Engineer: Which surface of the target, leucine-responsive regulatory protein, does this 87-residue minibinder cover?

Target: MKLDRYDLKILDILSHDGRITKSKLAEAINLSVSPCWERVRRLEKAGVIQGYGARLDPSRVVKRTPVWVQIELGTHHAASFARFEKAVADTPEVTECVAVGGGVDYLVKFEADSIDAYQRTIDAWLMSDLGIERYFTYIVTKTVKRTTPPLSLHDDAS

Starting binder: MRRRFRYRFEYEREFTSLRDARRFVKAVLREAEARLDAIVFAEVSLRKERERGGGGRRRDVYRVYVEVVFLNSREAAERFAERVRRQ

Structure prediction before any mutation:
Amino acid sequence: MKLDRYDLKILDILSHDGRITKSKLAEAINLSVSPCWERVRRLEKAGVIQGYGARLDPSRVVKRTPVWVQIELGTHHAASFARFEKAVADTPEVTECVAVGGGVDYLVKFEADSIDAYQRTIDAWLMSDLGIERYFTYIVTKTVKRTTPPLSLHDDAS
Amino acid sequence: MRRRFRYRFEYEREFTSLRDARRFVKAVLREAEARLDAIVFAEVSLRKERERGGGGRRRDVYRVYVEVVFLNSREAAERFAERVRRQ
């Protein structure tokens, strides 16, 4: 699916205000309501828009200690990566995992109920023959920023 | 505004058993959790290595590295260090 300027503007607005009315969205992008709505429906059907949800401040809802983990595997072939990535996918307290380069295989973010809960998960991973050779646990002491990046990164001030 | 003083604790220990290394990691993380309000950085890593043991035989060694930085609390840093070293 090819995205034009109107599609990108819709996505940018919805990524920051998913409760915007159809008429206000259409007005913001200079389309009438019908063509604007058709674009939204098309983006949803294609899976570009995967859903809508509230952004929460978890610290006001639950007490959790976020933990970032750097993972190094001992063996670097497709089966090893697939095995680890499945364990990640099956672990609900993992909210982010990315494969990286430069001497680290993965960065993993845990949002566990406690450090004890995190420890039980990492222990289970170590005992599951996932090939973890080295890992670094970083306790998050402060979240400085977490946002959705703007989809239109156009320079408005130049 | 008061000056910010950082007290860095850095420690490394080797184990011949994964069980003992894991137990140590758990103890360190619990001590850090108890003092989170004073900590600005906490890293704990565990690495499996194969090293030459006594008599020239290769065997598994488990190395745990701990680095924790405390802000404006020498007492928290000293107590943390004492508890970690005693584990």
């Amino acid at each position: 699916m090819k995205l034009d300027r109107y599609d990108l503007k819709i996505l940018d607005i919805l990524s920051h205000d998913g409760r915007i009315t159809k008429s206000k969205l259409a007005e913001a992008i200079n389309l009438s309501v019908s063509p604007c709505w058709e674009r939204v429906r098309r983006l949803e059907k294609a899976g570009v828009i995967q859903g809508y949800g509230a952004r929460l401040d978890p610290s006001r809802v639950v007490k959790r200690t976020p933990v970032w983990v750097q993972i190094e595997l001992g063996t670097h072939h497709a089966a090893s990566f697939a095995r680890f990535e499945k364990a990640v996918a099956d672990t609900p307290e993992v909210t982010e995992c990315v494969a990286v380069g430069g001497g680290v295989d993965y960065l993993v973010k845990f949002e566990a109920d406690s450090i004890d809960a995190y420890q039980r998960t990492i222990d289970a991973w170590l005992m599951s023959d996932l090939g973890i050779e080295r890992y670094f646990t970083y306790i998050v002491t402060k979240t400085v920023k977490r946002t959705t990046p703007p989809l239109s990164l156009h320079d408005d001030a130049s | 505004m008061r000056r910010r003083f950082r007290y860095r604790f850095e420690y490394e220990r080797e184990f011949t058993s994964l069980r003992d290394a894991r137990r140590f990691v758990k103890a360190v993380l619990r001590e850090a959790e108890a003092r989170l309000d004073a900590i600005v950085f906490a890293e704990v890593s565990l690495r499996k290595e194969r090293e030459r043991g006594g008599g020239g035989r290769r065997r598994d060694v488990y190395r745990v590295y701990v680095e924790v930085v405390f802000l404006n609390s020498r007492e928290a840093a000293e107590r943390f260090a004492e508890r970690v070293r005693r584990q």

Analyst: It covers an exposed strand edge, target E133 to I139, and the neighbouring helix, including I115, Q119 and D123. The binder's second strand pairs with that edge, while its first helix lies against the target helix. All structures and outcomes here are model predictions, so experiments might show something different.

Engineer: Does K26L with V44I outperform the starting binder?

Analyst: Yes, it is predicted to bind better. On the binder's helix, L26 keeps lysine's contact with target Q119 and adds D116. On its strand, I44 keeps the backbone hydrogen bond to target T137, though binder L29 loses contact with that residue. Leucine may fit the target helix more snugly, but this trial cannot separate the edits. Both enter the parent sequence, the best design so far.

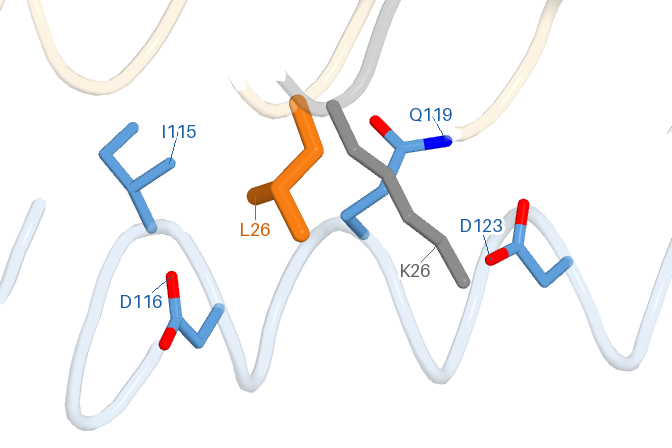
K26L near target D116 and Q119, with the old side chain gray, the new one orange and target residues blue. Only one of the repeated predictions is pictured each time, with dashes for its possible hydrogen bonds; the discussion ignores those that don't recur across predictions.

Engineer: R47A: keep or toss?

Analyst: Keep; predicted binding improves. The arginine on the binder's strand holds a positive charge close to target R134. Alanine still touches R134, so relief of repulsion is the likely benefit. Binder R22 also picks up a contact with target L126.

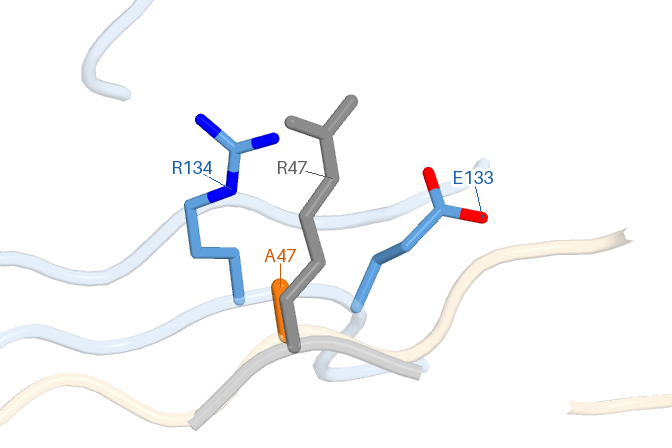
R47A beside target E133 and R134.

Engineer: Would A42K, I44T and A47H together mature affinity?

Analyst: No, they sharply erode predicted affinity. In the parent sequence, these strand positions meet target I139, T137 and R134 respectively; the variant cannot be placed reliably. Lysine may be too long and charged for alanine's spot against I139, but any of the edits could contribute.

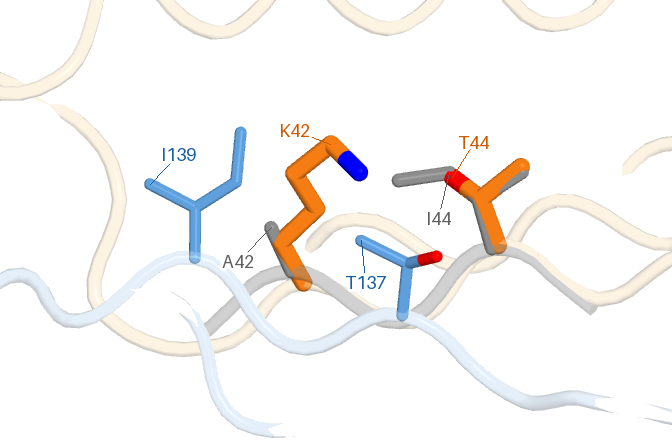
A42K and I44T with target T137 and I139.

Engineer: Is the reversion I44V bad news for binding?

Analyst: Neither good nor bad, by prediction, so I44 stays. Either residue makes the backbone bond to target T137, and with valine, binder L29 regains its contact there. This suggests that K26L supplies the first trial's gain.

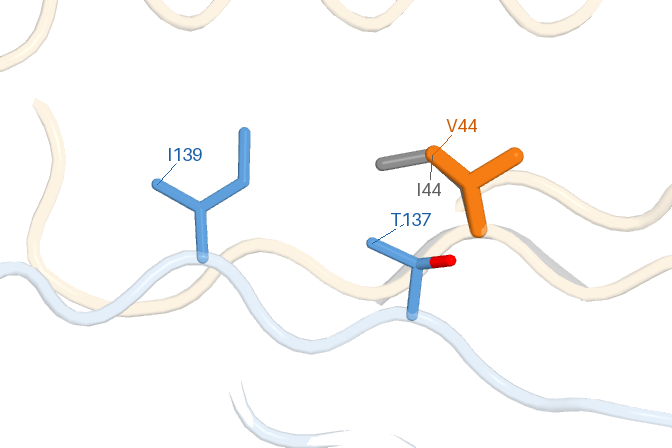
I44V beside target T137 and I139.

Engineer: Does the I39Q, I44L, K48E variant outperform the parent sequence?

Analyst: No, it is predicted to underperform badly. Along the binder's strand, I39 grazes target T141, while I44 and K48 make backbone bonds to target T137 and E133. The variant has no dependable bound structure. Glutamate near E133 could be repelled, and leucine favors strands less than isoleucine does, but neither effect is isolated.

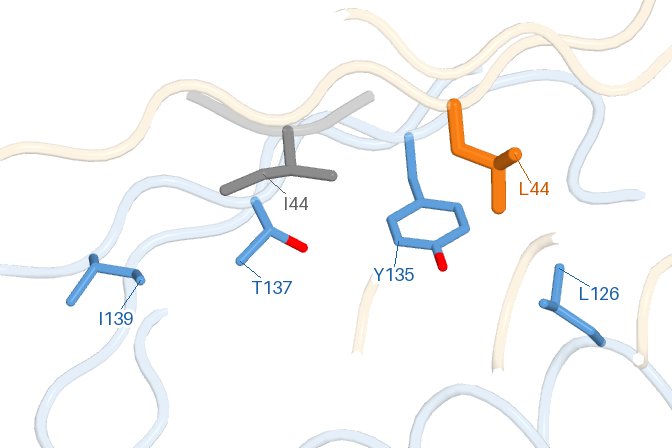
I44L, overlaid on the parent sequence's pose, near target Y135, T137 and I139.

Engineer: Keep or toss A42Q, E43W and S45F?

Analyst: Toss; modelled binding is far worse, and the binder's placement becomes uncertain. Beforehand, binder A42 rests on target I139, binder E43 hydrogen-bonds to target Y138, and binder S45 touches target F136. Three larger side chains may crowd the paired strands.

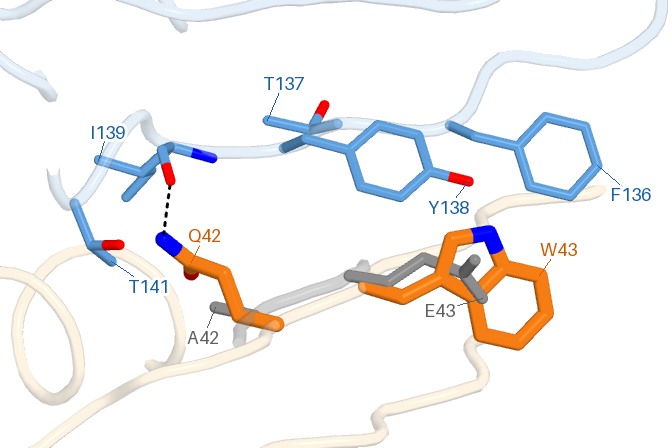
E43W and A42Q with target F136, Y138 and I139.

Engineer: Is E43R an affinity-maturing edit?

Analyst: No, computed affinity stays flat, and E43 remains. Like glutamate, arginine lies against target F136 and Y138 and hydrogen-bonds to the latter. A long polar side chain of either charge seems to serve.

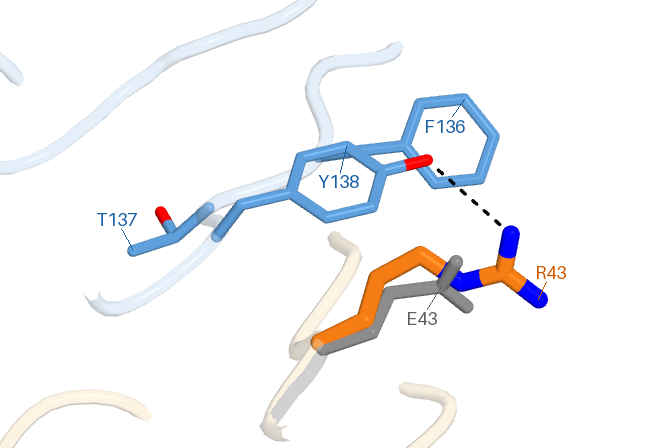
E43R beside target F136 and Y138.

Engineer: Is L29V bad news?

Analyst: Yes, very bad news for predicted binding. Leucine reaches from the binder's helix to target I115, Y118 and I139; with valine, no convincing complex emerges. The shorter side chain probably cannot fill this hydrophobic patch, and it also suits a helix less well.

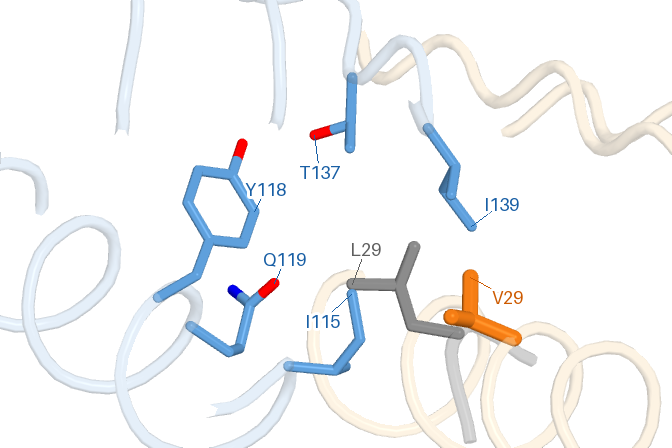
L29V, overlaid on the parent sequence's pose, among target I115, Y118 and I139.

Engineer: Does L46G beat the parent sequence?

Analyst: No, its predicted binding falls far short. Binder L46 meets target Y135 through both packing and a backbone hydrogen bond, whereas the variant finds no reliable position. Glycine removes the side chain and probably loosens the strand.

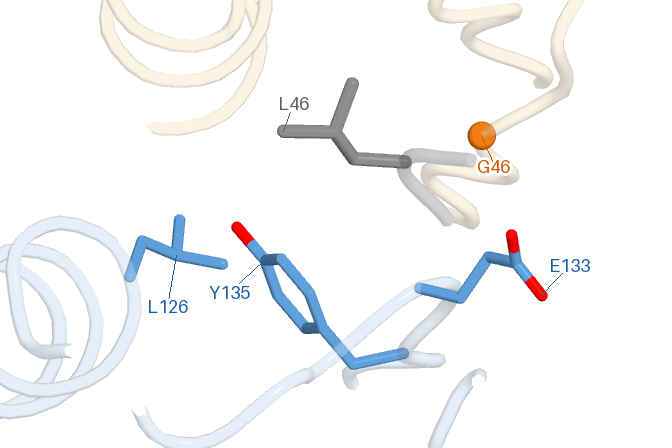
L46G, overlaid on the parent sequence's pose, near target L126 and Y135.

Engineer: E33M, S45G and L46Y: keep or toss?

Analyst: Keep all three; predicted binding improves. On the binder's helix, M33 retains target I115 and adds I139, replacing a charge beside hydrophobic residues. Binder Y46 holds onto target Y135 and reaches L126, which binder R22 gives up. Binder G45 only brushes target Y135 and F136, where serine sits against F136. The added packing plausibly outweighs the losses, though no single edit can be credited.

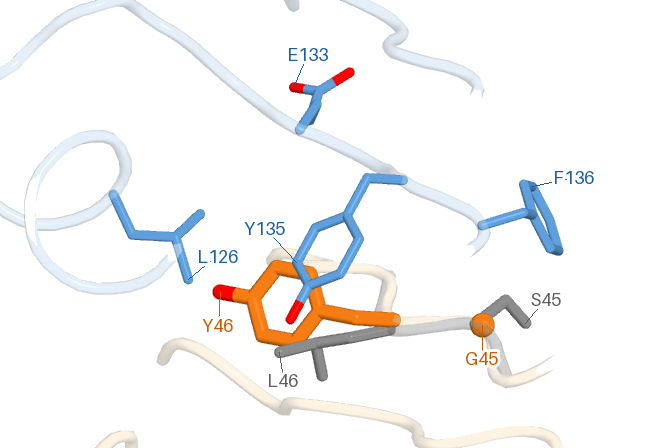
L46Y and S45G with target L126, Y135 and F136.

Engineer: Would V25A with I44K mature affinity?

Analyst: No, expected affinity drops steeply. Binder V25, on the helix, lightly touches target Q119 and Y135, and binder I44 pairs with target T137. Neither replacement keeps a consistent contact. A smaller side chain and a new charge may disturb hydrophobic packing between the binder's helix and strand.

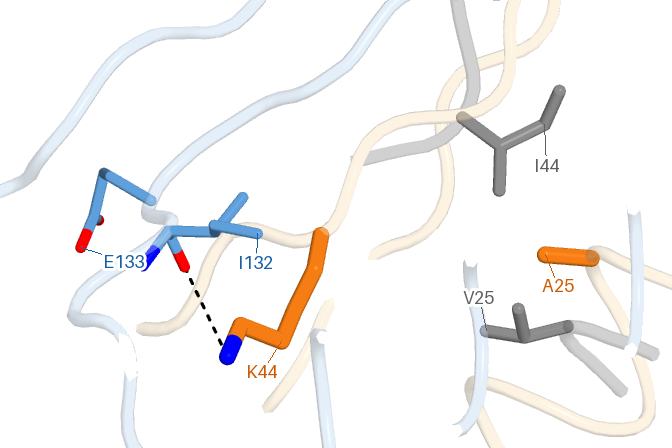
I44K and V25A near target I132 and E133, with the old binder overlaid on the new pose.

Engineer: Is E43R bad news in the current parent sequence?

Analyst: No, it is again neutral in the predictions and is not carried forward. Arginine preserves the packing against target F136 and Y138, along with the hydrogen bond.

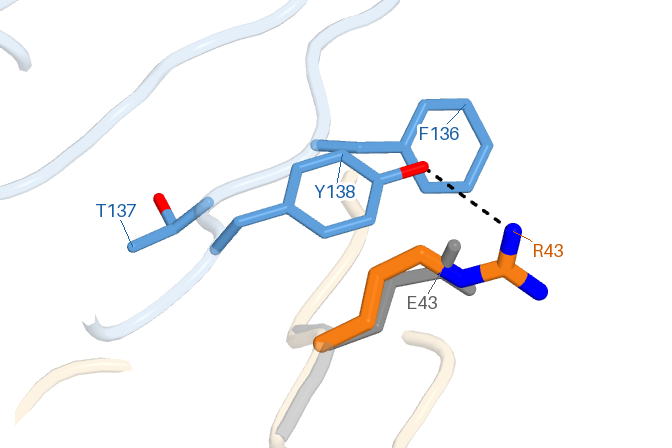
E43R with target F136, T137 and Y138.

Engineer: Do L29M, M33F and I39L together outperform the parent sequence?

Analyst: No, they are predicted to do far worse. Binder M29 keeps target I139 but trades I115 and Q119 for Y118 and T137. Binder F33 adds target T65, and binder L39 settles against target I139 and T141. Other contacts appear too, while binder L26 loses target D116 and binder F41 loses target Y138. These shifts do not readily explain so large a drop.

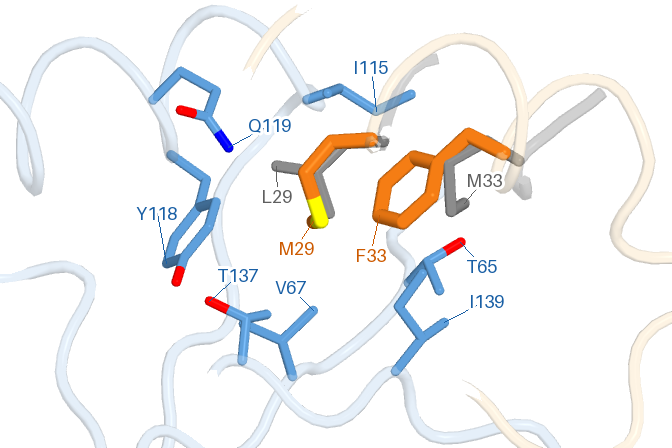
L29M and M33F among target T65, I115, Y118 and I139.

Engineer: Keep or toss M33W with G45Y?

Analyst: Toss; computed binding worsens greatly. Binder W33 keeps target I115 but exchanges I139 for T65, while binder Y45 gains packing against target R134 and F136. Both variants with an aromatic residue at binder position 33 fare poorly, hinting at limited room, though both carry other edits.

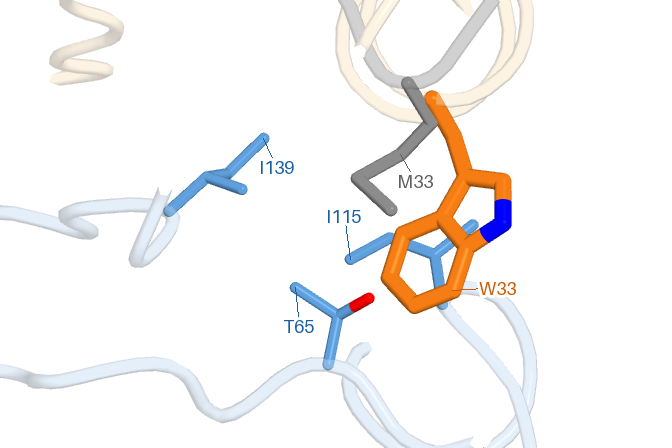
M33W beside target T65, I115 and I139.

Engineer: Would I39E with I44L count as affinity-maturing?

Analyst: No, predicted affinity erodes severely. The binder's isoleucines skim target T141 and pair with T137; with both replaced, there is no trustworthy complex. This echoes the earlier trial combining I44L with a polar residue at position 39, so either edit could be responsible.

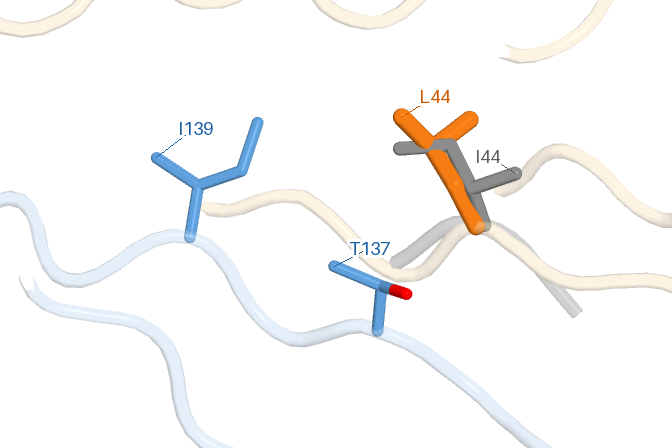
I44L beside target T137 and I139.

Engineer: Are R30E and L36A bad news?

Analyst: Yes, modelled binding is much weaker. On the binder's helix, R30 forms a salt bridge with target D116, and L36 lightly touches target I139 through T141. Neither replacement stays in contact, and binder L29 shifts from target Q119 to T137. Reversing the charge near D116 is a plausible cause, but trimming leucine may matter too.

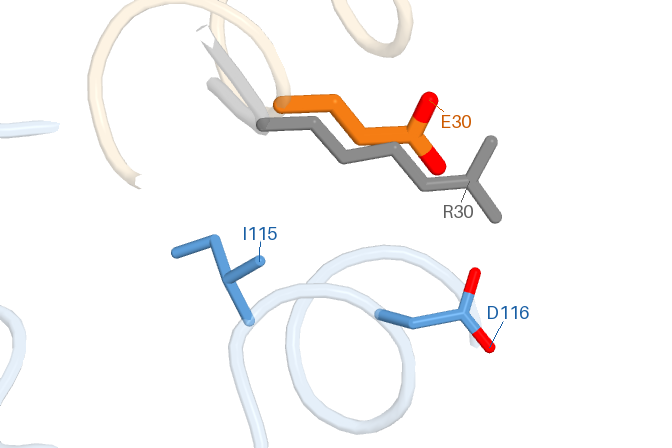
R30E near target I115 and D116.

Engineer: Which design is best overall?

Analyst: The one carrying K26L, E33M, V44I, S45G, L46Y and R47A. It is predicted to bind far better than the starting binder, with a confidently modelled interface.

Final binder: MRRRFRYRFEYEREFTSLRDARRFVLAVLREAMARLDAIVFAEIGYAKERERGGGGRRRDVYRVYVEVVFLNSREAAERFAERVRRQ

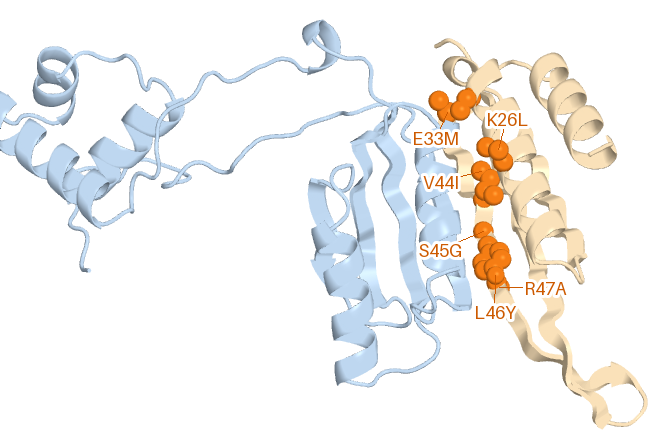
The final complex, with the target pale blue, the binder pale orange and side chains that differ from the start as orange spheres.

Engineer: What does this target want from a binder?

Analyst: The predictions favor a strand whose positions 42, 44, 46 and 48 make backbone bonds to target I139, T137, Y135 and E133. Along that binder strand, they support isoleucine or valine at 44, a large side chain such as leucine or tyrosine at 46, and alanine over arginine at 47, beside target R134. Position 43 accepts glutamate or arginine.

On the binder's helix, they favor hydrophobic L26, L29 and M33 over the patch around target I115, Q119 and I139, flanked by salt bridges from binder R22 and R30 to target D123 and D116.

They argue most directly against valine at binder position 29 and glycine at 46. From combined edits only, they also disfavor larger residues at 42, polar residues or leucine at 44, aromatics at 33, replacing I39 and reversing the charge at 30.